The binder in this example covers a mostly helical surface of a nucleotidyltransferase domain-containing protein from Pseudomonadota, where tryptophans lie among acidic and basic side chains. It is a 65-residue minibinder that meets this surface with its first two helices. No experimental measurements are involved: all structures and binding effects are computational predictions.

Target sequence: MNHTNNDPLLKIIKRDIINTYKCHTIILYGSRARGEATTTSDYDILAIRDKGNLERDCRFFEGFYLDVFIYAEDAVKNPDASLIRIKDGVALCQKDNIGDELLSKVKAIFKAGPPATPSWEKQEINAWVMKMLDRAKQGDIEGNFRKHWLLHDLLECYFKLRDAWYLGPKESFQWLKNNDMQIYGAFNEALKPNATFDEIEKLIMFVRN

Starting binder sequence: DERRRALVRRVFDRLVEQRGGSGFGLKLRIIAFMLDDDEIDFLLDLARENGQDELARAVEQVARE

A model of the two together, with the target as the first chain:
Amino acid sequence: MNHTNNDPLLKIIKRDIINTYKCHTIILYGSRARGEATTTSDYDILAIRDKGNLERDCRFFEGFYLDVFIYAEDAVKNPDASLIRIKDGVALCQKDNIGDELLSKVKAIFKAGPPATPSWEKQEINAWVMKMLDRAKQGDIEGNFRKHWLLHDLLECYFKLRDAWYLGPKESFQWLKNNDMQIYGAFNEALKPNATFDEIEKLIMFVRN
Amino acid sequence: DERRRALVRRVFDRLVEQRGGSGFGLKLRIIAFMLDDDEIDFLLDLARENGQDELARAVEQVARE
């Protein structure tokens, strides 16, 4: 279902970006393109123009935050993983098929998966996790700081150890909820303020598996 | 030792490959915790010898914390 048809603000936003930056292609991405937006969700936009430097226009507009990246055409001709976050995007307008072609290339990159993490690097990640856990158990102020640091980074570690895309905490927890409920539950318990080290160790076991 | 120096060279290659990308920050945090002072110095030498001054600054910042 195309969720953009029922958002009249998108027409105004599109026109503003075209007029301000002389863009010919406007891609909506993020939660609004996925149909998952709430009343506080940003408008995430990638816009394309013929020439010019990369620009970012981040502002409050009509009660919502806009986060707009403006690219020259040649800068997105051969996309790489830095654009992976537009994989679910939709072209609101475009010159020729430039928007759809970019989205097709990004979807192909996403489908191929990230480059595999070498075995030696996965071993270093695992060793770091265990060393951080050991340090956190000391219970002093630095250990408590490292406990929170470890918990923050374990989400990214989960995906890196599995050679999977890490797309930030919002998308990652949603993916876990839908695809790995055991790990989702383990994160939920370990992230509580009163989590025990038994619960943190259980999370680590599932992350490393 | 020679095994650890080989590891540092691998770490350097990966940092250059992934500079500015996803996972760079995590890799820096791992390096700061896992490498000793001599290994950090070696990594900095590699970065400077290869014209990677921004990488060298990032490593220095993380190591001094």

At the outset, Leu7, Arg10, Val11 and Arg14 of the binder's first helix gather around target Trp120. Its second helix lays Leu26, Ile30, Phe33 and Met34 against target Trp128, while binder Lys27 and Arg29 pair with acidic target residues. Each trial modifies the parent sequence, meaning the best design so far, and is compared with it.

The first trial changes binder Arg10, which rests on target Trp120, to Gly, and Leu26, which lies against target Trp128, Asp153, Glu156 and Cys157, to Gly. By the model's reckoning, the variant is a far weaker binder than the parent sequence. No reliable binding arrangement emerges. Glycine has no side chain and tends to destabilize helices, so both contact surface and structure may be lost.

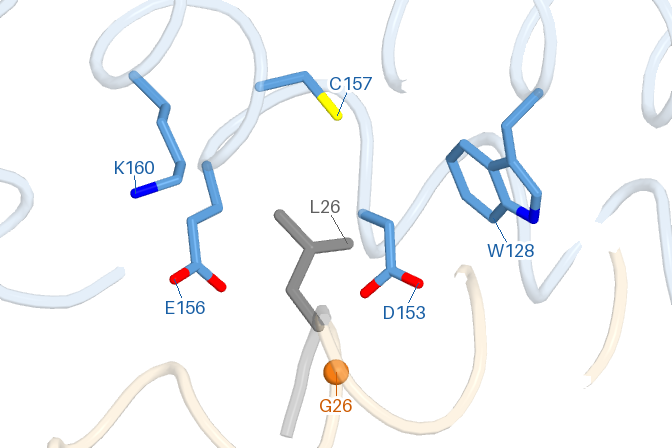
Leu26 to Gly, overlaid on the parent's pose near target Trp128, Asp153, Glu156 and Cys157, with the old side chain gray, the new residue orange and target residues blue. Throughout, dashed lines are the polar contacts of just the one model drawn; the text counts only contacts that most of the models share.

The next trial pairs Leu26 to Arg, at the same site, with Arg14 to Gln. Binder Arg14 touches target Pro118 and Trp120 and forms a salt bridge with Glu121, though it also sits near the like charge of Lys160. The predicted effect is strongly affinity-reducing, and the model cannot place the binder with confidence. Glutamine gives up the salt bridge, and arginine may fit the leucine's site poorly despite the acids nearby. Either could be responsible.

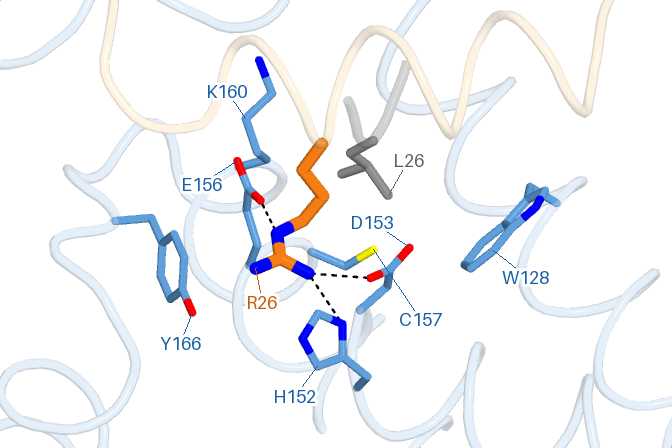
Leu26 to Arg, shown with target Trp128, Asp153, Glu156, Cys157 and Lys160.

Now binder Arg10, the neighbor of target Trp120, becomes Leu, and so does Phe33, whose ring contacts target Trp128, Lys131, Met132 and Arg146. This variant is expected to bind much worse. Its position on the target is uncertain. Leucine is shorter than arginine and lacks phenylalanine's flat face, so contact could suffer on either helix.

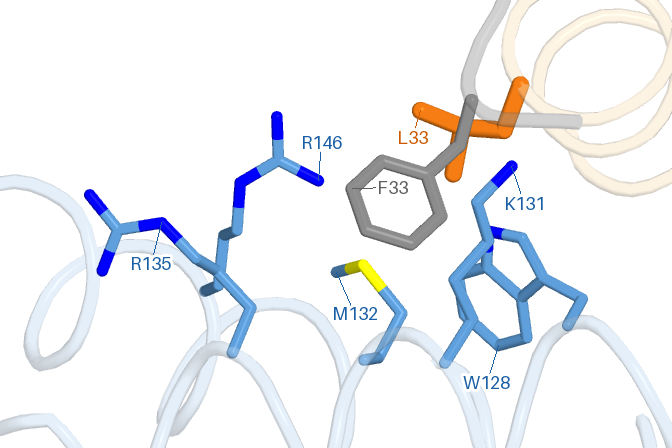
Phe33 to Leu, among target Trp128, Lys131, Met132 and Arg146.

Phe33 to Arg is then tried together with Arg29 to Leu. Binder Arg29 leans on target Trp149 and forms a salt bridge with Asp153. With both substitutions, the modelled complex is far less stable. Again there is no dependable pose. A plausible reading is that one substitution removes a favorable charge pair while the other brings positive charge close to target Lys131 and Arg146.

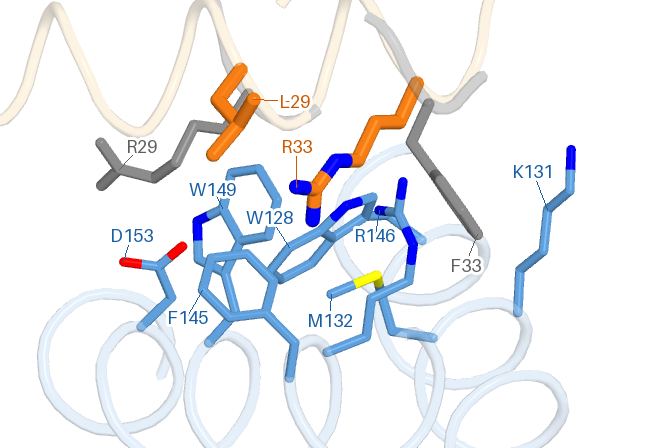
Phe33 to Arg and Arg29 to Leu, overlaid on the parent's pose with target Trp128, Lys131, Arg146, Trp149 and Asp153.

The following trial changes Gln18 to Leu, at a position on the binder's first helix that only grazes target Lys160. The model rates this variant a stronger binder, and it becomes the parent sequence. The leucine also just brushes Lys160, so its own contacts do not explain the gain. Elsewhere, binder Arg14 settles against target Glu121, Lys27 gains a salt bridge with Glu124, and Ile30 reaches Glu124 too, while Gly23 loses its backbone hydrogen bond to Glu156. Leucine may act indirectly, by adjusting how the helices sit.

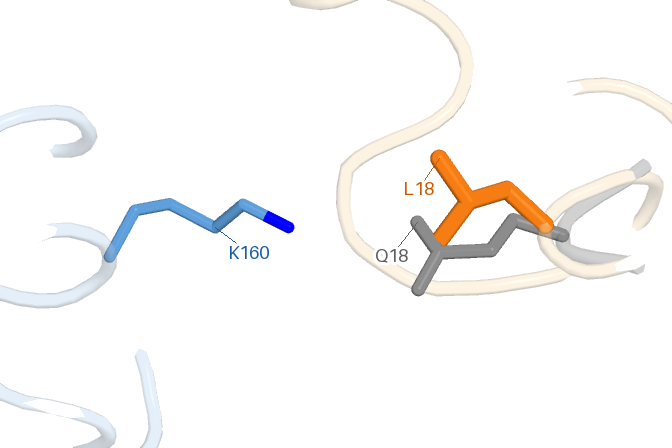
Gln18 to Leu, beside target Lys160.

On this background, Arg14 to Ala is combined with Gly20 to Met. Binder Arg14 contacts target Pro118, Trp120 and Glu121, while Gly20, in a loop, makes only slight contact with target Ser82. The computed result is a large loss of affinity. Ala14 scarcely reaches Trp120, and Met20 finds no lasting partner. Binder Leu7 gains contact with target Glu124, but Lys27 and Ile30 lose theirs. Removing the arginine and its salt bridge is a likely cause, although replacing a flexible loop glycine may also cost something.

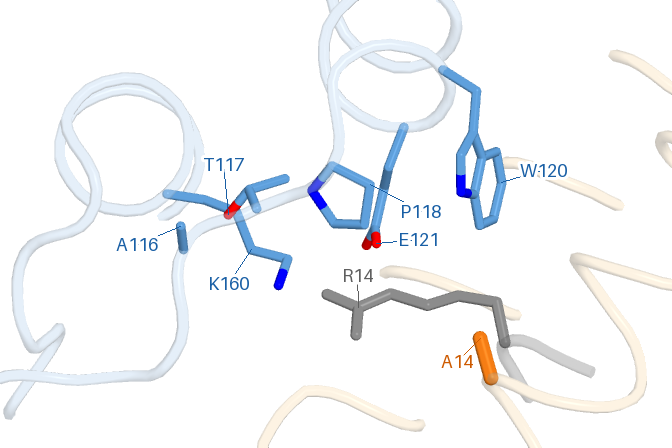
Arg14 to Ala, shown with target Pro118, Trp120, Glu121 and Lys160.

Next come Leu7 to Ile and Val11 to Phe. In the current parent, binder Leu7 has no consistent target contact, and Val11 lightly touches target Trp120 and Glu124. The prediction is that this variant binds worse. Ile7 stays unengaged, while Phe11 presses against both target residues and binder Leu26 gains contact with Trp128. However, binder Lys27 loses its salt bridge with Glu121, and Ile30 parts from Ile125. The larger ring may improve its own contacts at its neighbors' expense.

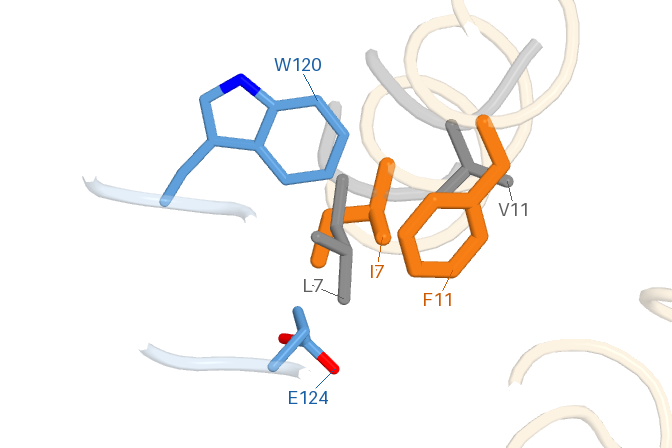
Val11 to Phe and Leu7 to Ile, with target Trp120 and Glu124.

Another trial makes Phe33 to Glu and Glu65 to Gln. Binder Phe33 still lies among target Trp128, Lys131, Met132 and Arg146, whereas the terminal Glu65 has no steady contact. Given these substitutions, the complex is predicted to be more stable, and both are carried forward. Glu33 keeps contact with Trp128, Met132 and Arg146, and adds a salt bridge with Arg146 and a backbone hydrogen bond with Lys131. Binder Gly23 regains its hydrogen bond to Glu156, and Leu26 meets Trp128. Gln65 remains unengaged, so an acid complementing this basic patch is the likelier explanation, though it is not tested alone.

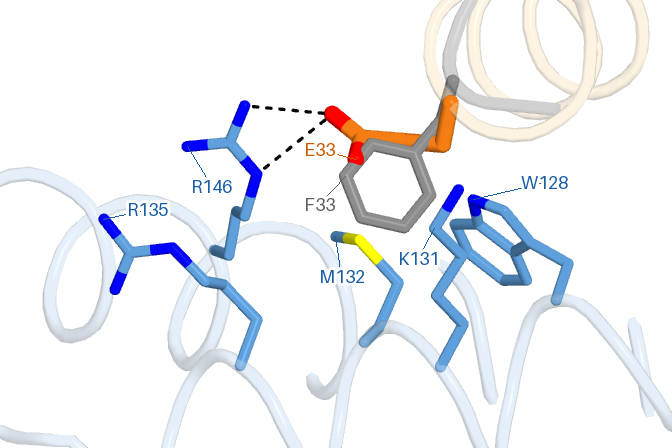
Phe33 to Glu, among target Trp128, Lys131, Met132 and Arg146.

Ile30 to Val shortens a side chain on the binder's second helix that contacts target Glu124, Ile125 and Trp128. In the model, the variant is a much weaker binder than its parent. No trustworthy pose is found. Since only a methylene group is removed, the result suggests that this hydrophobic site needs to be filled closely.

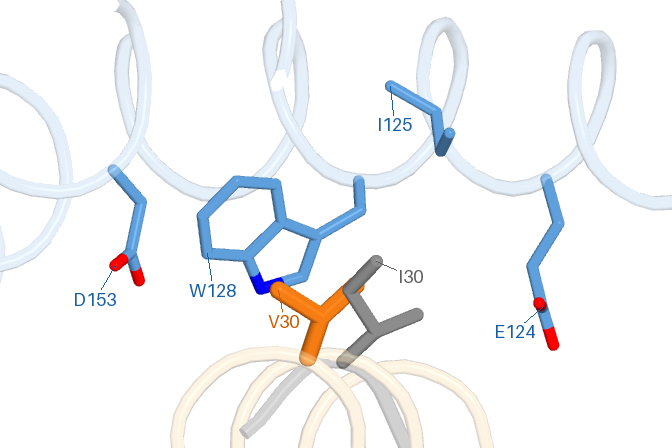
Ile30 to Val, overlaid on the parent's pose with target Glu124, Ile125 and Trp128.

Ile31 to Arg alters the adjacent binder residue, which has only a glancing contact with target Glu124. This substitution is computed to be sharply affinity-reducing. The binder can no longer be placed reliably, and so slight an original contact does not account for that. Ile31 may support the binder's own fold, where a charged side chain would be hard to accommodate.

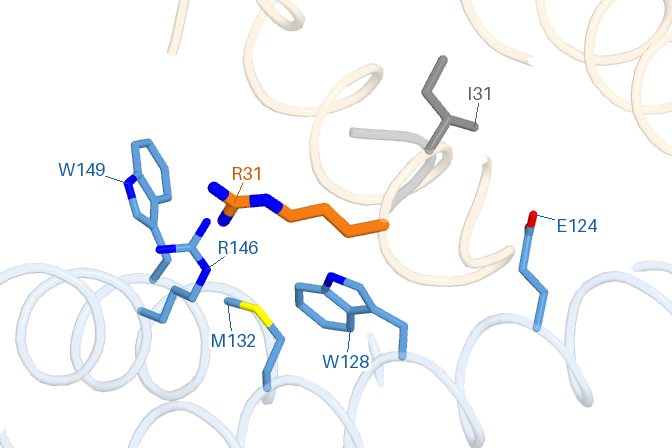
Ile31 to Arg, overlaid on the parent's pose with target Glu124, Trp128 and Met132.

Lys27 to Leu and Glu33 to Asp are tried next. Binder Lys27 forms salt bridges with target Glu121 and Glu124, and Glu33 forms one with Arg146. The variant is expected to bind better, and it takes over as the parent sequence. Leu27 gives up the charge pairing and simply rests against Glu121. Asp33 lets go of Met132 but keeps the Arg146 bridge and the Lys131 backbone bond, adding a salt bridge with Lys131 and a hydrogen bond to Trp128. Binder Arg14 gains contact with Pro118, while the Gly23 hydrogen bond, Leu26's contact with Trp128 and Arg29's packing against Asp153 are lost. The shorter acid seems to fit its polar partners better, but Leu27 may share the credit.

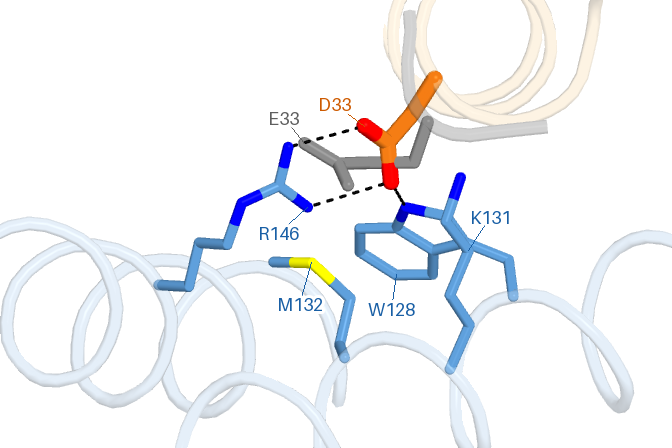
Glu33 to Asp, shown with target Trp128, Lys131, Met132 and Arg146.

Leu7 to Phe enlarges a binder residue that now lies against target Trp120 and Glu124. The modelled complex is about as stable as before, and the parent is retained. Phe7 touches the same residues, while binder Arg14 loses some packing against Glu121. The site apparently has room for a ring without rewarding it.

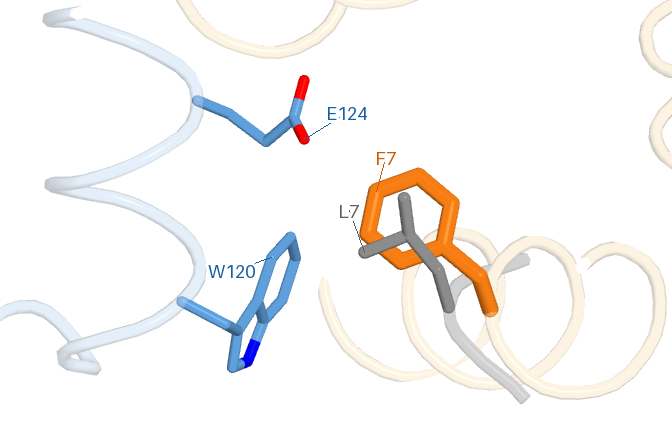
Leu7 to Phe, beside target Trp120 and Glu124.

Arg10 to Asn and Arg14 to Thr replace binder arginines that both touch target Trp120, with Arg14 also contacting Pro118 and pairing with Glu121. By the model's estimate, this is a far weaker binder. Both new residues still touch Trp120, but the Pro118 and Glu121 interactions vanish and the binder shifts. Short, neutral side chains probably cannot hold the first helix in the same place.

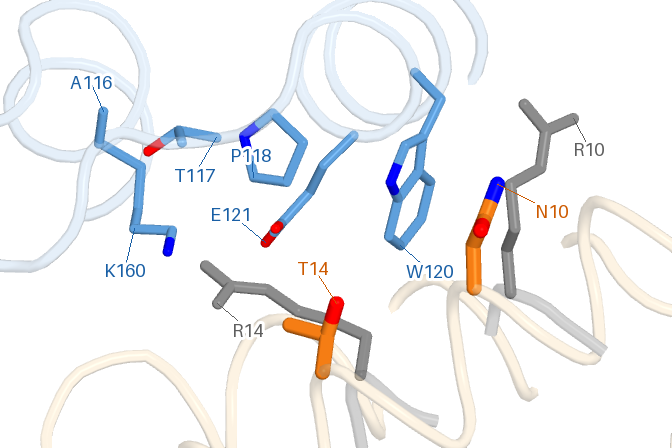
Arg14 to Thr and Arg10 to Asn, with target Pro118, Trp120, Glu121 and Lys160.

A further trial combines Leu18 to Ser with Met34 to Tyr. Binder Leu18 skims target Glu121, and Met34 lies against target Ala127 and Trp128. The pair is predicted to reduce affinity greatly, leaving no convincing pose. Serine removes a leucine that helped earlier, and a rigid tyrosine may not fit where flexible methionine does. Their effects cannot be separated here.

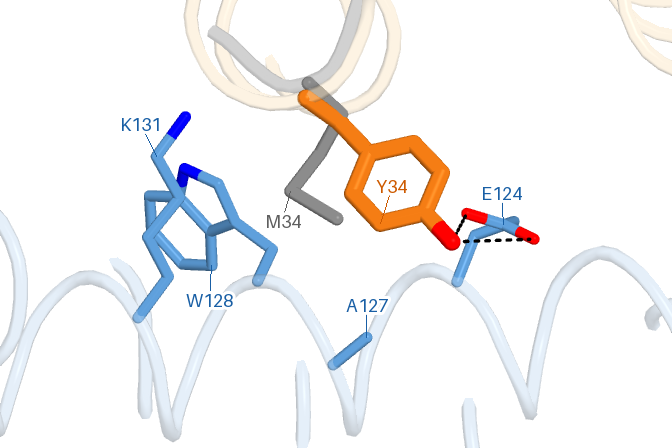
Met34 to Tyr, shown with target Glu124, Ala127, Trp128 and Lys131.

Arg14 to Met is then paired with Ile30 to Val. Binder Arg14 holds its salt bridge with target Glu121, and Ile30 sits against target Ile125 and Trp128. The model expects much worse binding and offers no reliable arrangement. Methionine cannot form the salt bridge, but Val30 was already very damaging alone in an earlier parent, so this says little about position 14.

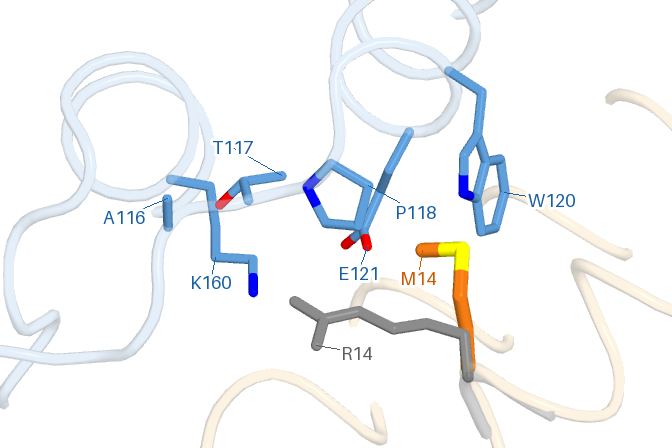
Arg14 to Met, overlaid on the parent's pose with target Pro118, Trp120, Glu121 and Lys160.

The best design overall therefore carries Gln18 to Leu, Lys27 to Leu, Phe33 to Asp (by way of Glu) and Glu65 to Gln. It is predicted to bind far better than the starting design, with a confidently modelled interface.

Final binder sequence: DERRRALVRRVFDRLVELRGGSGFGLLLRIIADMLDDDEIDFLLDLARENGQDELARAVEQVARQ

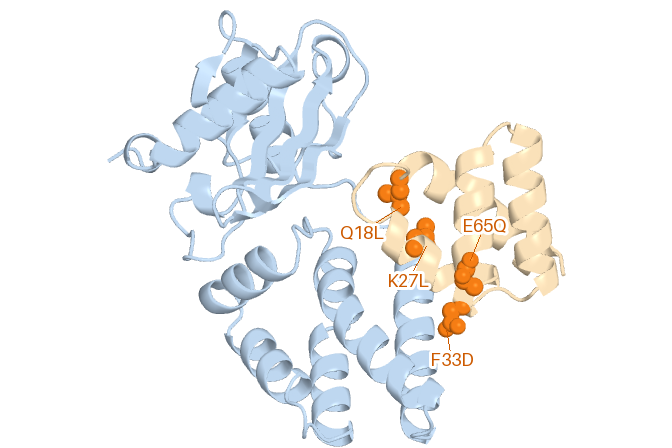
The final complex, with the target pale blue, the binder pale orange and side chains that differ from the start as orange spheres.

For this target, the predictions favor a binder that covers both Trp120 and Trp128 and matches the charges around them. On the binder's first helix, Leu7, Arg10, Val11 and Arg14 surround target Trp120, with Arg14 also pairing with Glu121. Every variant lacking either arginine fares much worse, although each carries a second substitution. Position 7 accepts Leu or Phe, position 11 seems best kept small, and position 18 prefers Leu to Gln.

On the second helix, the predictions favor the full bulk of Ile30 against target Ile125 and Trp128, and an acid at position 33, Asp in the best design, facing Trp128, Lys131 and Arg146. Leu26, Met34 and Arg29, which ends up paired with target Asp153 and Glu156, appear worth keeping on the weaker evidence of paired substitutions. Position 27 can do without a charge. The changes to avoid most clearly are shortening Ile30 to Val and putting Arg at position 31, and positive charge at position 33 also looks unfavorable.